Client: How does a binder grip an exposed strand where greasy side chains sit among charged ones? My target is competence damage-inducible protein A from Spiroplasma.

Target sequence: MKKLIKFLRENNLTVSSCESFTGGLFANLFTNYKNSSVLFKGAFCCYSDDFKVDVLNIDKNIIKKYSAVSVETIEDMLKNTQKLLNTDIVFAFTGYAPPSNVDNDLKGLSYIGYRYKDKNFILKFVNKSKISRKKYKILAINKIINEFLNNLKNN

Starting minibinder: MEIKRYIDSDGTEYVVILDGNKVIVYAYIEGKLKQVDEYEAQNPIREATVKDGRLIVYTEDGEQVIIDISN

Folding the sequences together gives this model.
């Protein structure tokens, strides 16, 4: 988180988040830093499918066909959040944080990603380790932040 | 170094060059081959494919990355 905020300040970039399973934890961790309101414009906590449809304007047929935990759904989460909040960067998170009542092949599965310069980068994040629900959320958040920062070094 | 060709569902021809942990993507646009993306993974790349305007990268350590390459 510290390295991300340093980068955003140095480049005058704004950020928002679209959070399903993380439940607002990205926004919480970000806003712990001094003067974060200049960088962080807001977040959606889109915890239900109805919120994704009714508030984020995600096509209900995409969610029905691919589920809320899919590449297709996180793409719409990223794109529609960027349109609504108009920030330079959007981070998004959808998945099955443990414990979850899903099929074994879906346990610990999430899609996490960012949208930057009108392009999406999405990671299929799988962690089946016996860890707390909160630790799973923190690992997912740290993973996509590190991927974003690493991809900048390669640009 | 591997070179693979893909024709996407919209008819766009892509050329994907895979070398260790780096992938470069070209698209055939108006009769010319133009670089449209590149990605450098933290670990060696096992396979990279194009489908529905997305670059799908599989790393040797089992990660899957999906990168938007359509405009």
């Amino acid at each position: 988180m510290k390295k991300l905020i340093k980068f955003l300040r140095e480049n005058n970039l704004t950020v928002s988040s679209c959070e399903s399973f993380t439940g607002g934890l990205f926004a919480n961790l970000f806003t712990n830093y001094k003067n974060s309101s200049v960088l962080f414009k807001g977040a959606f906590c889109c915890y239900s499918d109805d919120f994704k449809v009714d508030v984020l304007n995600i096509d209900k047929n995409i969610i029905k066909k691919y589920s809320a935990v899919s590449v297709e759904t996180i793409e719409d989460m990223l794109k529609n959040t960027q349109k609504l909040l108009n920030t330079d960067i959007v981070f998004a998170f959808t998945g099955y944080a443990p414990p979850s009542n899903v099929d074994n092949d879906l346990k610990g599965l999430s899609y996490i990603g960012y949208r930057y310069k009108d392009k999406n980068f999405i990671l299929k994040f799988v962690n089946k380790s016996k860890i707390s629900r909160k630790k799973y959320k923190i690992l997912a958040i740290n993973k996509i932040i590190n991927e974003f920062l690493n991809n900048l070094k390669n640009n | 170094m591997e070179i693979k060709r893909y024709i996407d569902s919209d008819g766009t021809e892509y050329v994907v060059i895979l070398d260790g942990n780096k992938v470069i993507v070209y698209a055939y646009i108006e009769g010319k081959l133009k670089q449209v993306d590149e990605y450098e993974a933290q670990n060696p790349i096992r396979e990279a494919t194009v489908k529905d305007g997305r670059l799908i990268v599989y790393t040797e350590d089992g990660e899957q990355v999906i990168i938007d390459i359509s405009n």

Consultant: Every structure and outcome here comes from computational prediction, with nothing measured in a lab. Residues named from V71 upward are the target's, and lower numbers are the binder's.

Initially, the binder's seventh strand pairs backbones with the target: Q64 with K124, I66 with I122, and D68 with N120. V65, I67 and the fourth strand's Y39 rest against F121. Salt bridges join D37 to K119, R54 to E75, and E63 to K143.

Client: E38F with Q64E: good idea or bad idea for binding?

Consultant: Good idea, predicted affinity rises, and both carry forward. On the fourth strand, F38 rests against target N154, which the glutamate only grazed. E64 keeps its backbone pairing with K124 and may suit that lysine's charge. Neither substitution can take sole credit.

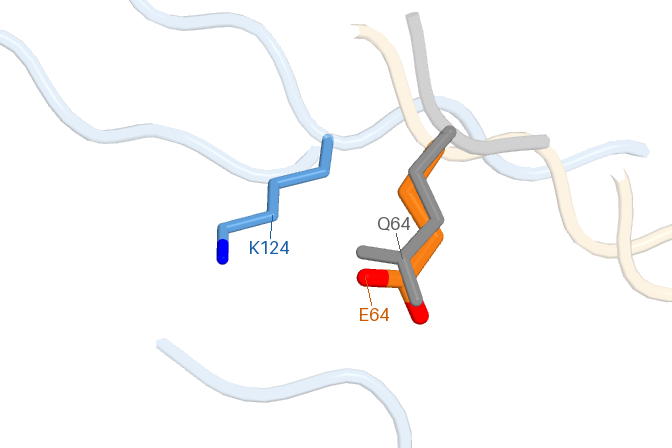
Q64E beside target K124, with the old side chain gray, the new one orange and the target blue. Here and below, any dashes link polar atoms that lie close in one sampled model; the discussion ignores those that don't recur across predictions.

Client: Can you tell me whether E63R with D68E improves affinity?

Consultant: No, predicted affinity falls far below the best design so far. With no reliable pose, the new contacts are unknown. Arginine may repel target K143, formerly a salt-bridge partner, and the longer E68 may fit poorly at N120.

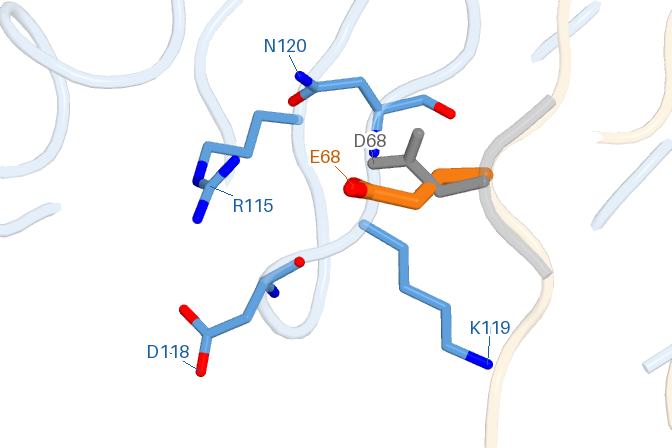
D68E laid onto the earlier pose, with target R115, D118, K119 and N120.

Client: Is Q42K with E64L tolerated without loss of affinity?

Consultant: No, modelled affinity is lost. Loop residue 42 gives up its faint contacts, including target K143, while L64 still pairs with K124. Adding positive charge and removing negative charge near these lysines may both hurt.

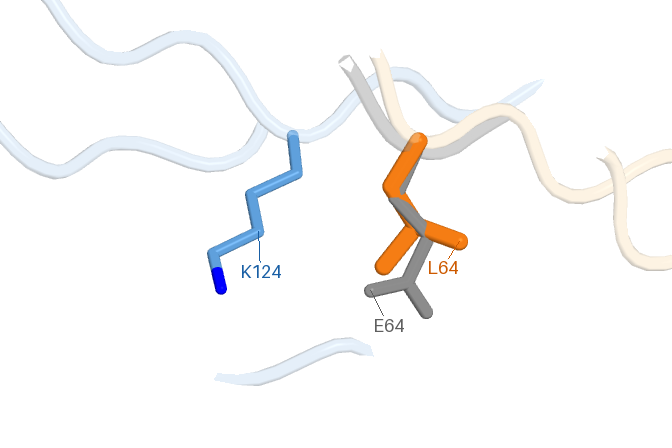
E64L beside target K124.

Client: R54N with I66K: good or bad for binding?

Consultant: Bad; predicted binding drops sharply, and the binder cannot be placed with confidence. The sixth strand loses the charge that bridged to target E75, and lysine replaces a hydrophobic partner of I122. Either could be responsible.

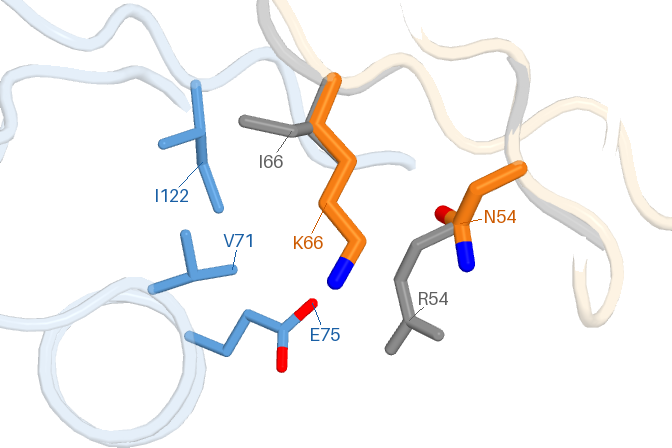
I66K and R54N laid onto the earlier pose, with target V71, E75 and I122.

Client: Does E64I with I66E improve affinity?

Consultant: No, computed affinity drops steeply. Both backbone pairings survive, but E66 lies against target V71 instead of I122. A carboxylate probably suits that greasy patch poorly, though losing the acid at 64 may contribute.

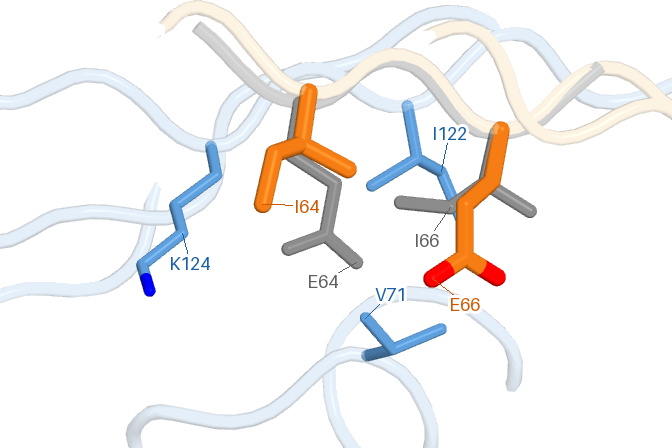
I66E and E64I with target V71, I122 and K124.

Client: Is D37Q with I69D tolerated?

Consultant: No, a loss of affinity is predicted. Residue 37 stops brushing target N155, and loop residue 69 still only skims K119. I66 shifts from I122 to V71, but these contacts offer no clear cause.

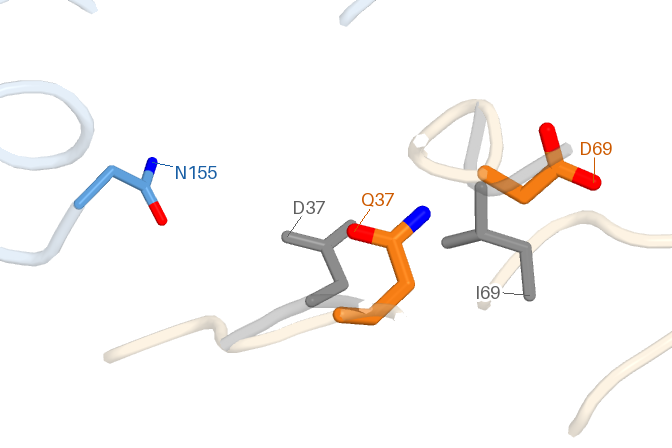
I69D and D37Q with target N155.

Client: I69E alone: good idea or bad?

Consultant: Neither, really. Predicted binding holds steady, and the substitution is not kept. A glancing contact with target K119 disappears, suggesting that this side chain contributes little.

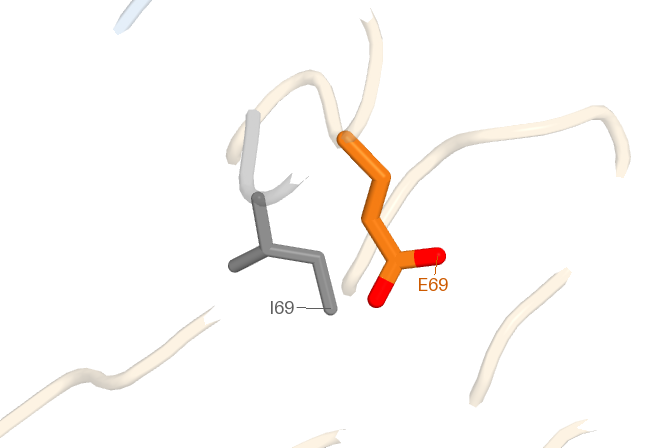
I69E, with no target residue near enough to draw.

Client: Would Y39N improve affinity?

Consultant: No, expected affinity drops. Tyrosine lies against target F121 and hydrogen-bonds to E147, whereas asparagine makes no lasting contact. It is probably too short to replace the ring.

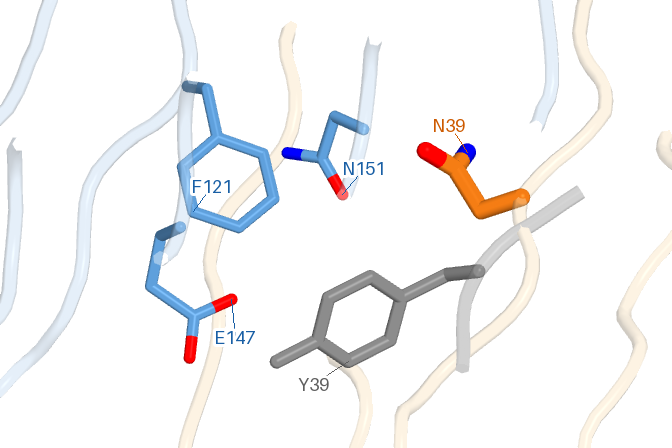
Y39N with target F121, E147 and N151.

Client: Can the binder take E64W without losing affinity?

Consultant: No, predicted affinity falls. Tryptophan keeps both the backbone pairing and the packing with target K124, so those contacts don't explain it. An acid may simply complement that lysine better.

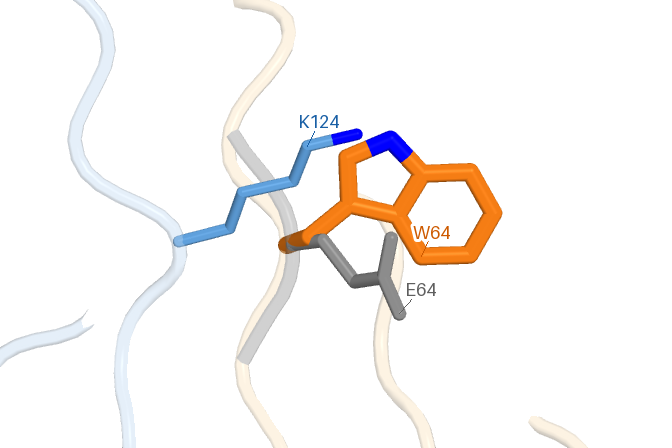
E64W beside target K124.

Client: Y39N with E63T: a good move or a bad one?

Consultant: Bad; modelled binding drops a long way. Residue 39 again leaves target F121 and E147, while T63 loses the K143 salt bridge and most contact with L123. The fall exceeds that for Y39N alone, suggesting that E63T adds a cost here.

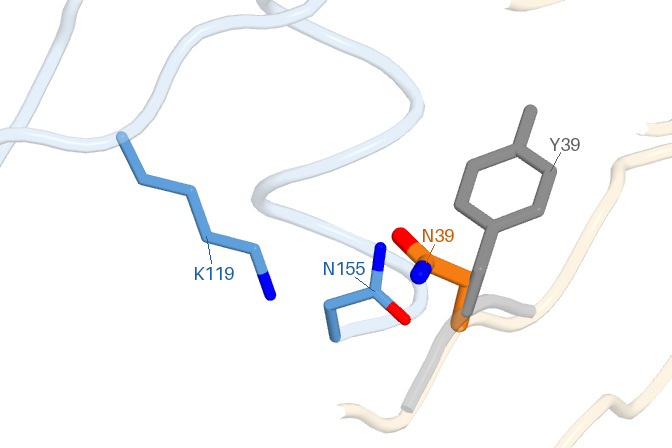
Y39N with target K119 and N155, the old binder laid onto the new pose.

Client: Tell me whether R54H improves affinity.

Consultant: No, computed affinity is steady, so R54 stays. Histidine replaces the salt bridge to target E75 with a hydrogen bond, so a full positive charge appears unnecessary.

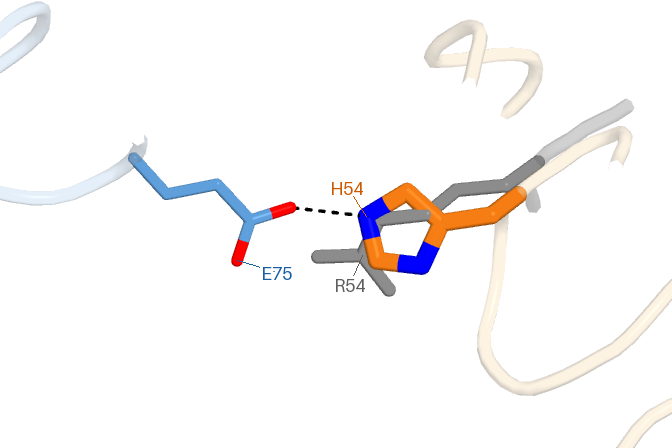
R54H beside target E75.

Client: Is Q42V with D68I tolerated?

Consultant: No, much of the predicted affinity is lost. V42 gains packing with target N150, but I68 loses the aspartate's hydrogen bonds to N120 and hardly reaches K119. This end of the strand pairing may be fraying, although the step doesn't separate the substitutions.

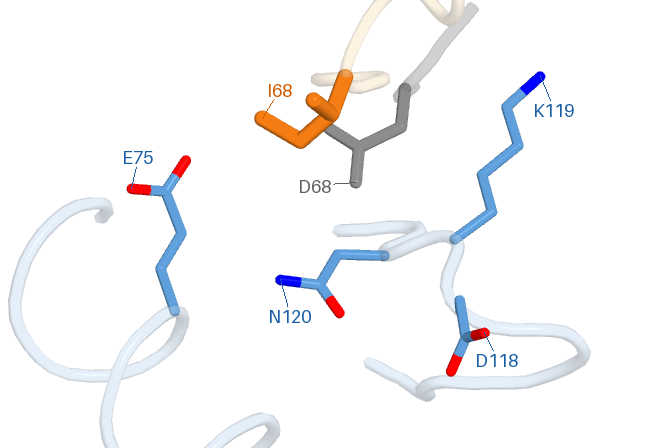
D68I with target E75, D118, K119 and N120.

Client: E40Q with E64P: good idea or bad?

Consultant: Bad; expected binding drops severely, with no dependable pose. E40 only grazed target N154, whereas E64 paired with K124. Proline lacks an amide hydrogen and distorts strands, making it the likelier cause.

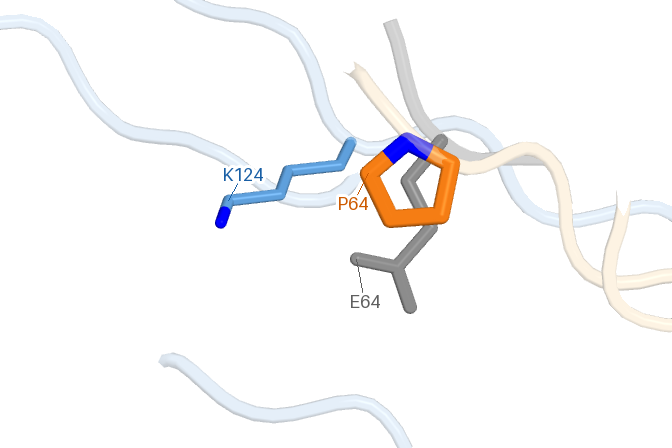
E64P with target K124.

Client: Do E40S and E63A together improve affinity?

Consultant: No, predicted affinity is about level, and neither is kept. A63 gives up the salt bridge to target K143, while S40 gains packing with N154 and a backbone hydrogen bond to N155. Either the bridge is dispensable or the gains offset it.

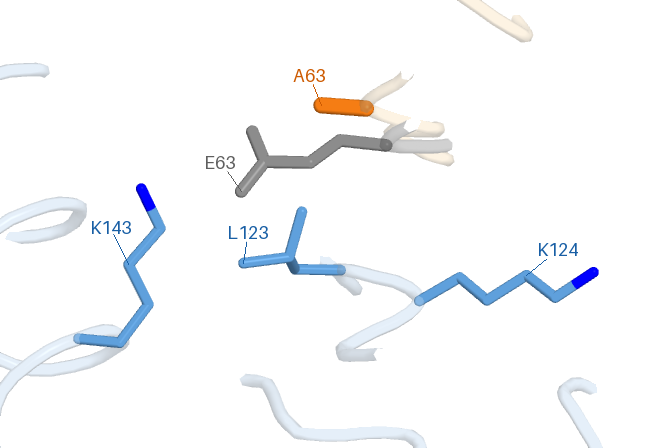
E63A with target L123, K124 and K143.

Client: Is Y39W tolerated without loss of affinity?

Consultant: Yes, with modelled affinity essentially unchanged, though Y39 stays. Tryptophan still covers target F121 and hydrogen-bonds to N151 instead of E147. Set beside Y39N, this suggests that the ring matters more than the particular polar partner.

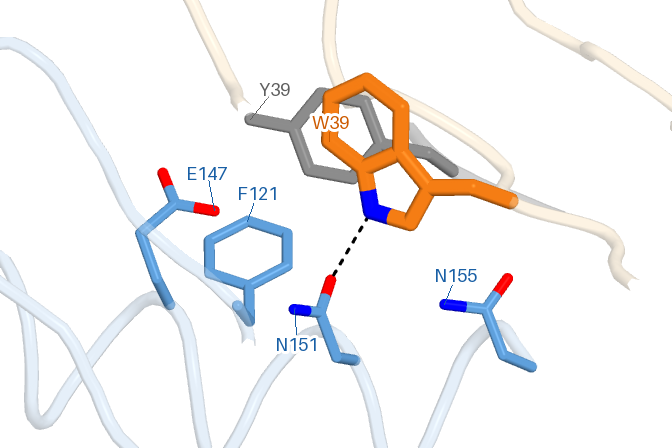
Y39W with target F121, E147, N151 and N155.

Client: D37L with Q42D: good or bad for binding?

Consultant: Good, predicted affinity rises, and both join the best design so far. D42 turns a faint contact into a salt bridge with target K143, despite the nearby negative E147. Residue 37 still only brushes N155, though F38 gains a backbone hydrogen bond there. The bridge is a plausible cause, but its effect isn't isolated.

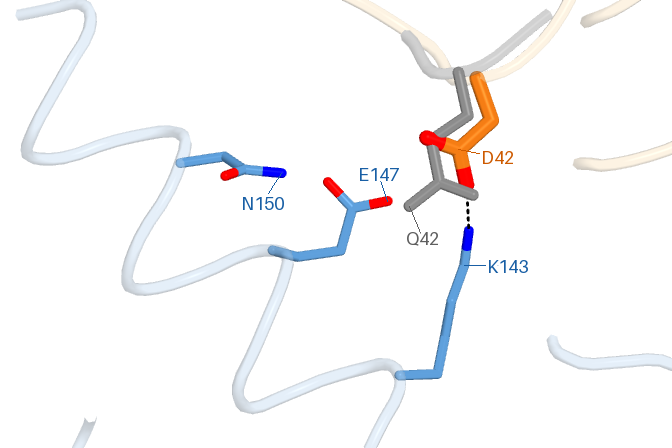
Q42D with target K143, E147 and N150.

Client: Does I66Y improve affinity?

Consultant: Yes, computed affinity improves, and Y66 is kept. Isoleucine rested on target I122, while tyrosine spans both I122 and V71 with the backbone pairing intact. The larger side chain probably covers this hydrophobic patch better. E64 also gains a salt bridge to K124.

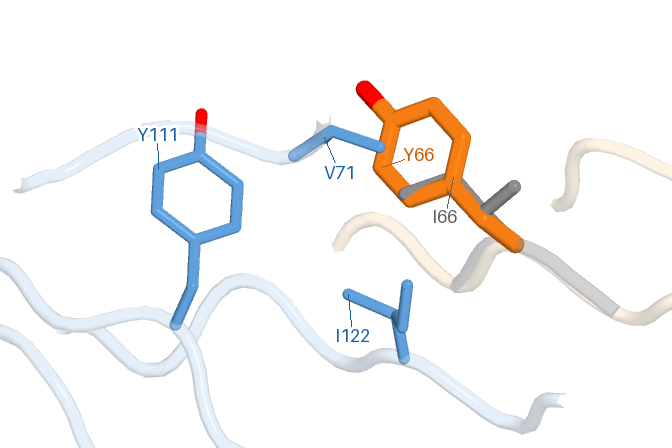
I66Y with target V71, Y111 and I122.

Client: Is R46K tolerated?

Consultant: Yes, with predicted affinity about the same, so R46 stays. Neither side chain at this fifth-strand position makes lasting contact with the target.

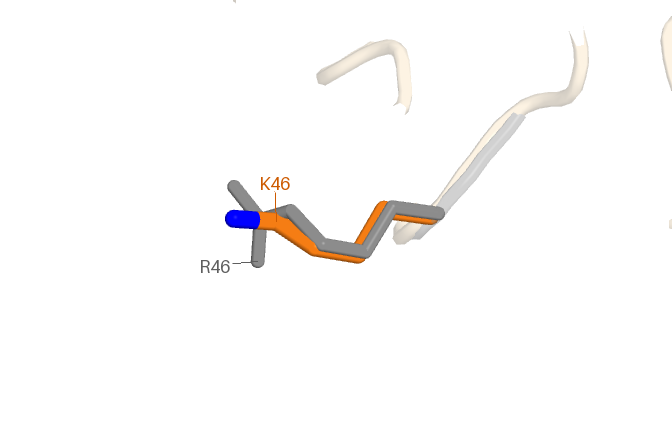
R46K, with no target residue near enough to draw.

Client: Which design is best overall?

Consultant: The one carrying D37L, E38F, Q42D, Q64E and I66Y. It is predicted to bind far better than the start, with a confidently modelled interface.

Final sequence: MEIKRYIDSDGTEYVVILDGNKVIVYAYIEGKLKQVLFYEADNPIREATVKDGRLIVYTEDGEEVYIDISN

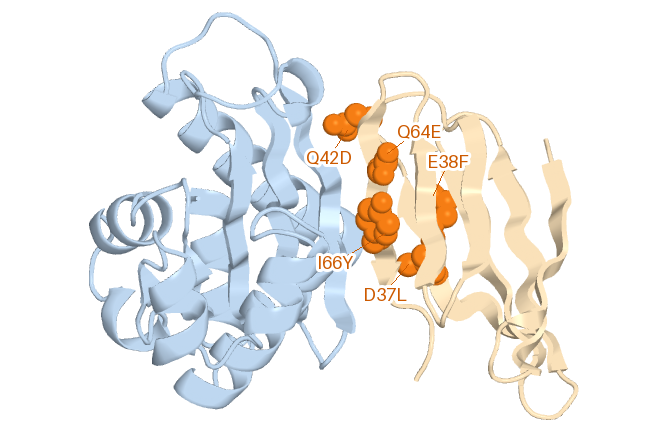
The final complex, with the target pale blue, the binder pale orange and the changed side chains as orange spheres.

Client: What does this target want from a binder?

Consultant: The predictions favor an unbroken strand pairing, from binder positions 64, 66 and 68 to target K124, I122 and N120, with hydrophobic cover on both faces. On one face, tyrosine at 66 spans V71 and I122. On the other, an aromatic ring at 39 meets F121 alongside V65 and I67, which no step varies.

Around that core, they favor acids near the target's lysines: E64 by K124, D42 by K143 and D68 by K119. The evidence for 42 and 68, like that for F38 against N154, comes only from paired substitutions. Position 54 can serve E75 with arginine or histidine, and 63 accepts alanine, at least alongside E40S.

They disfavor proline or large hydrophobic side chains at 64 and losing the ring at 39. Judging from paired substitutions, they also argue against either charge at 66, replacing D68, and positive charges facing K143.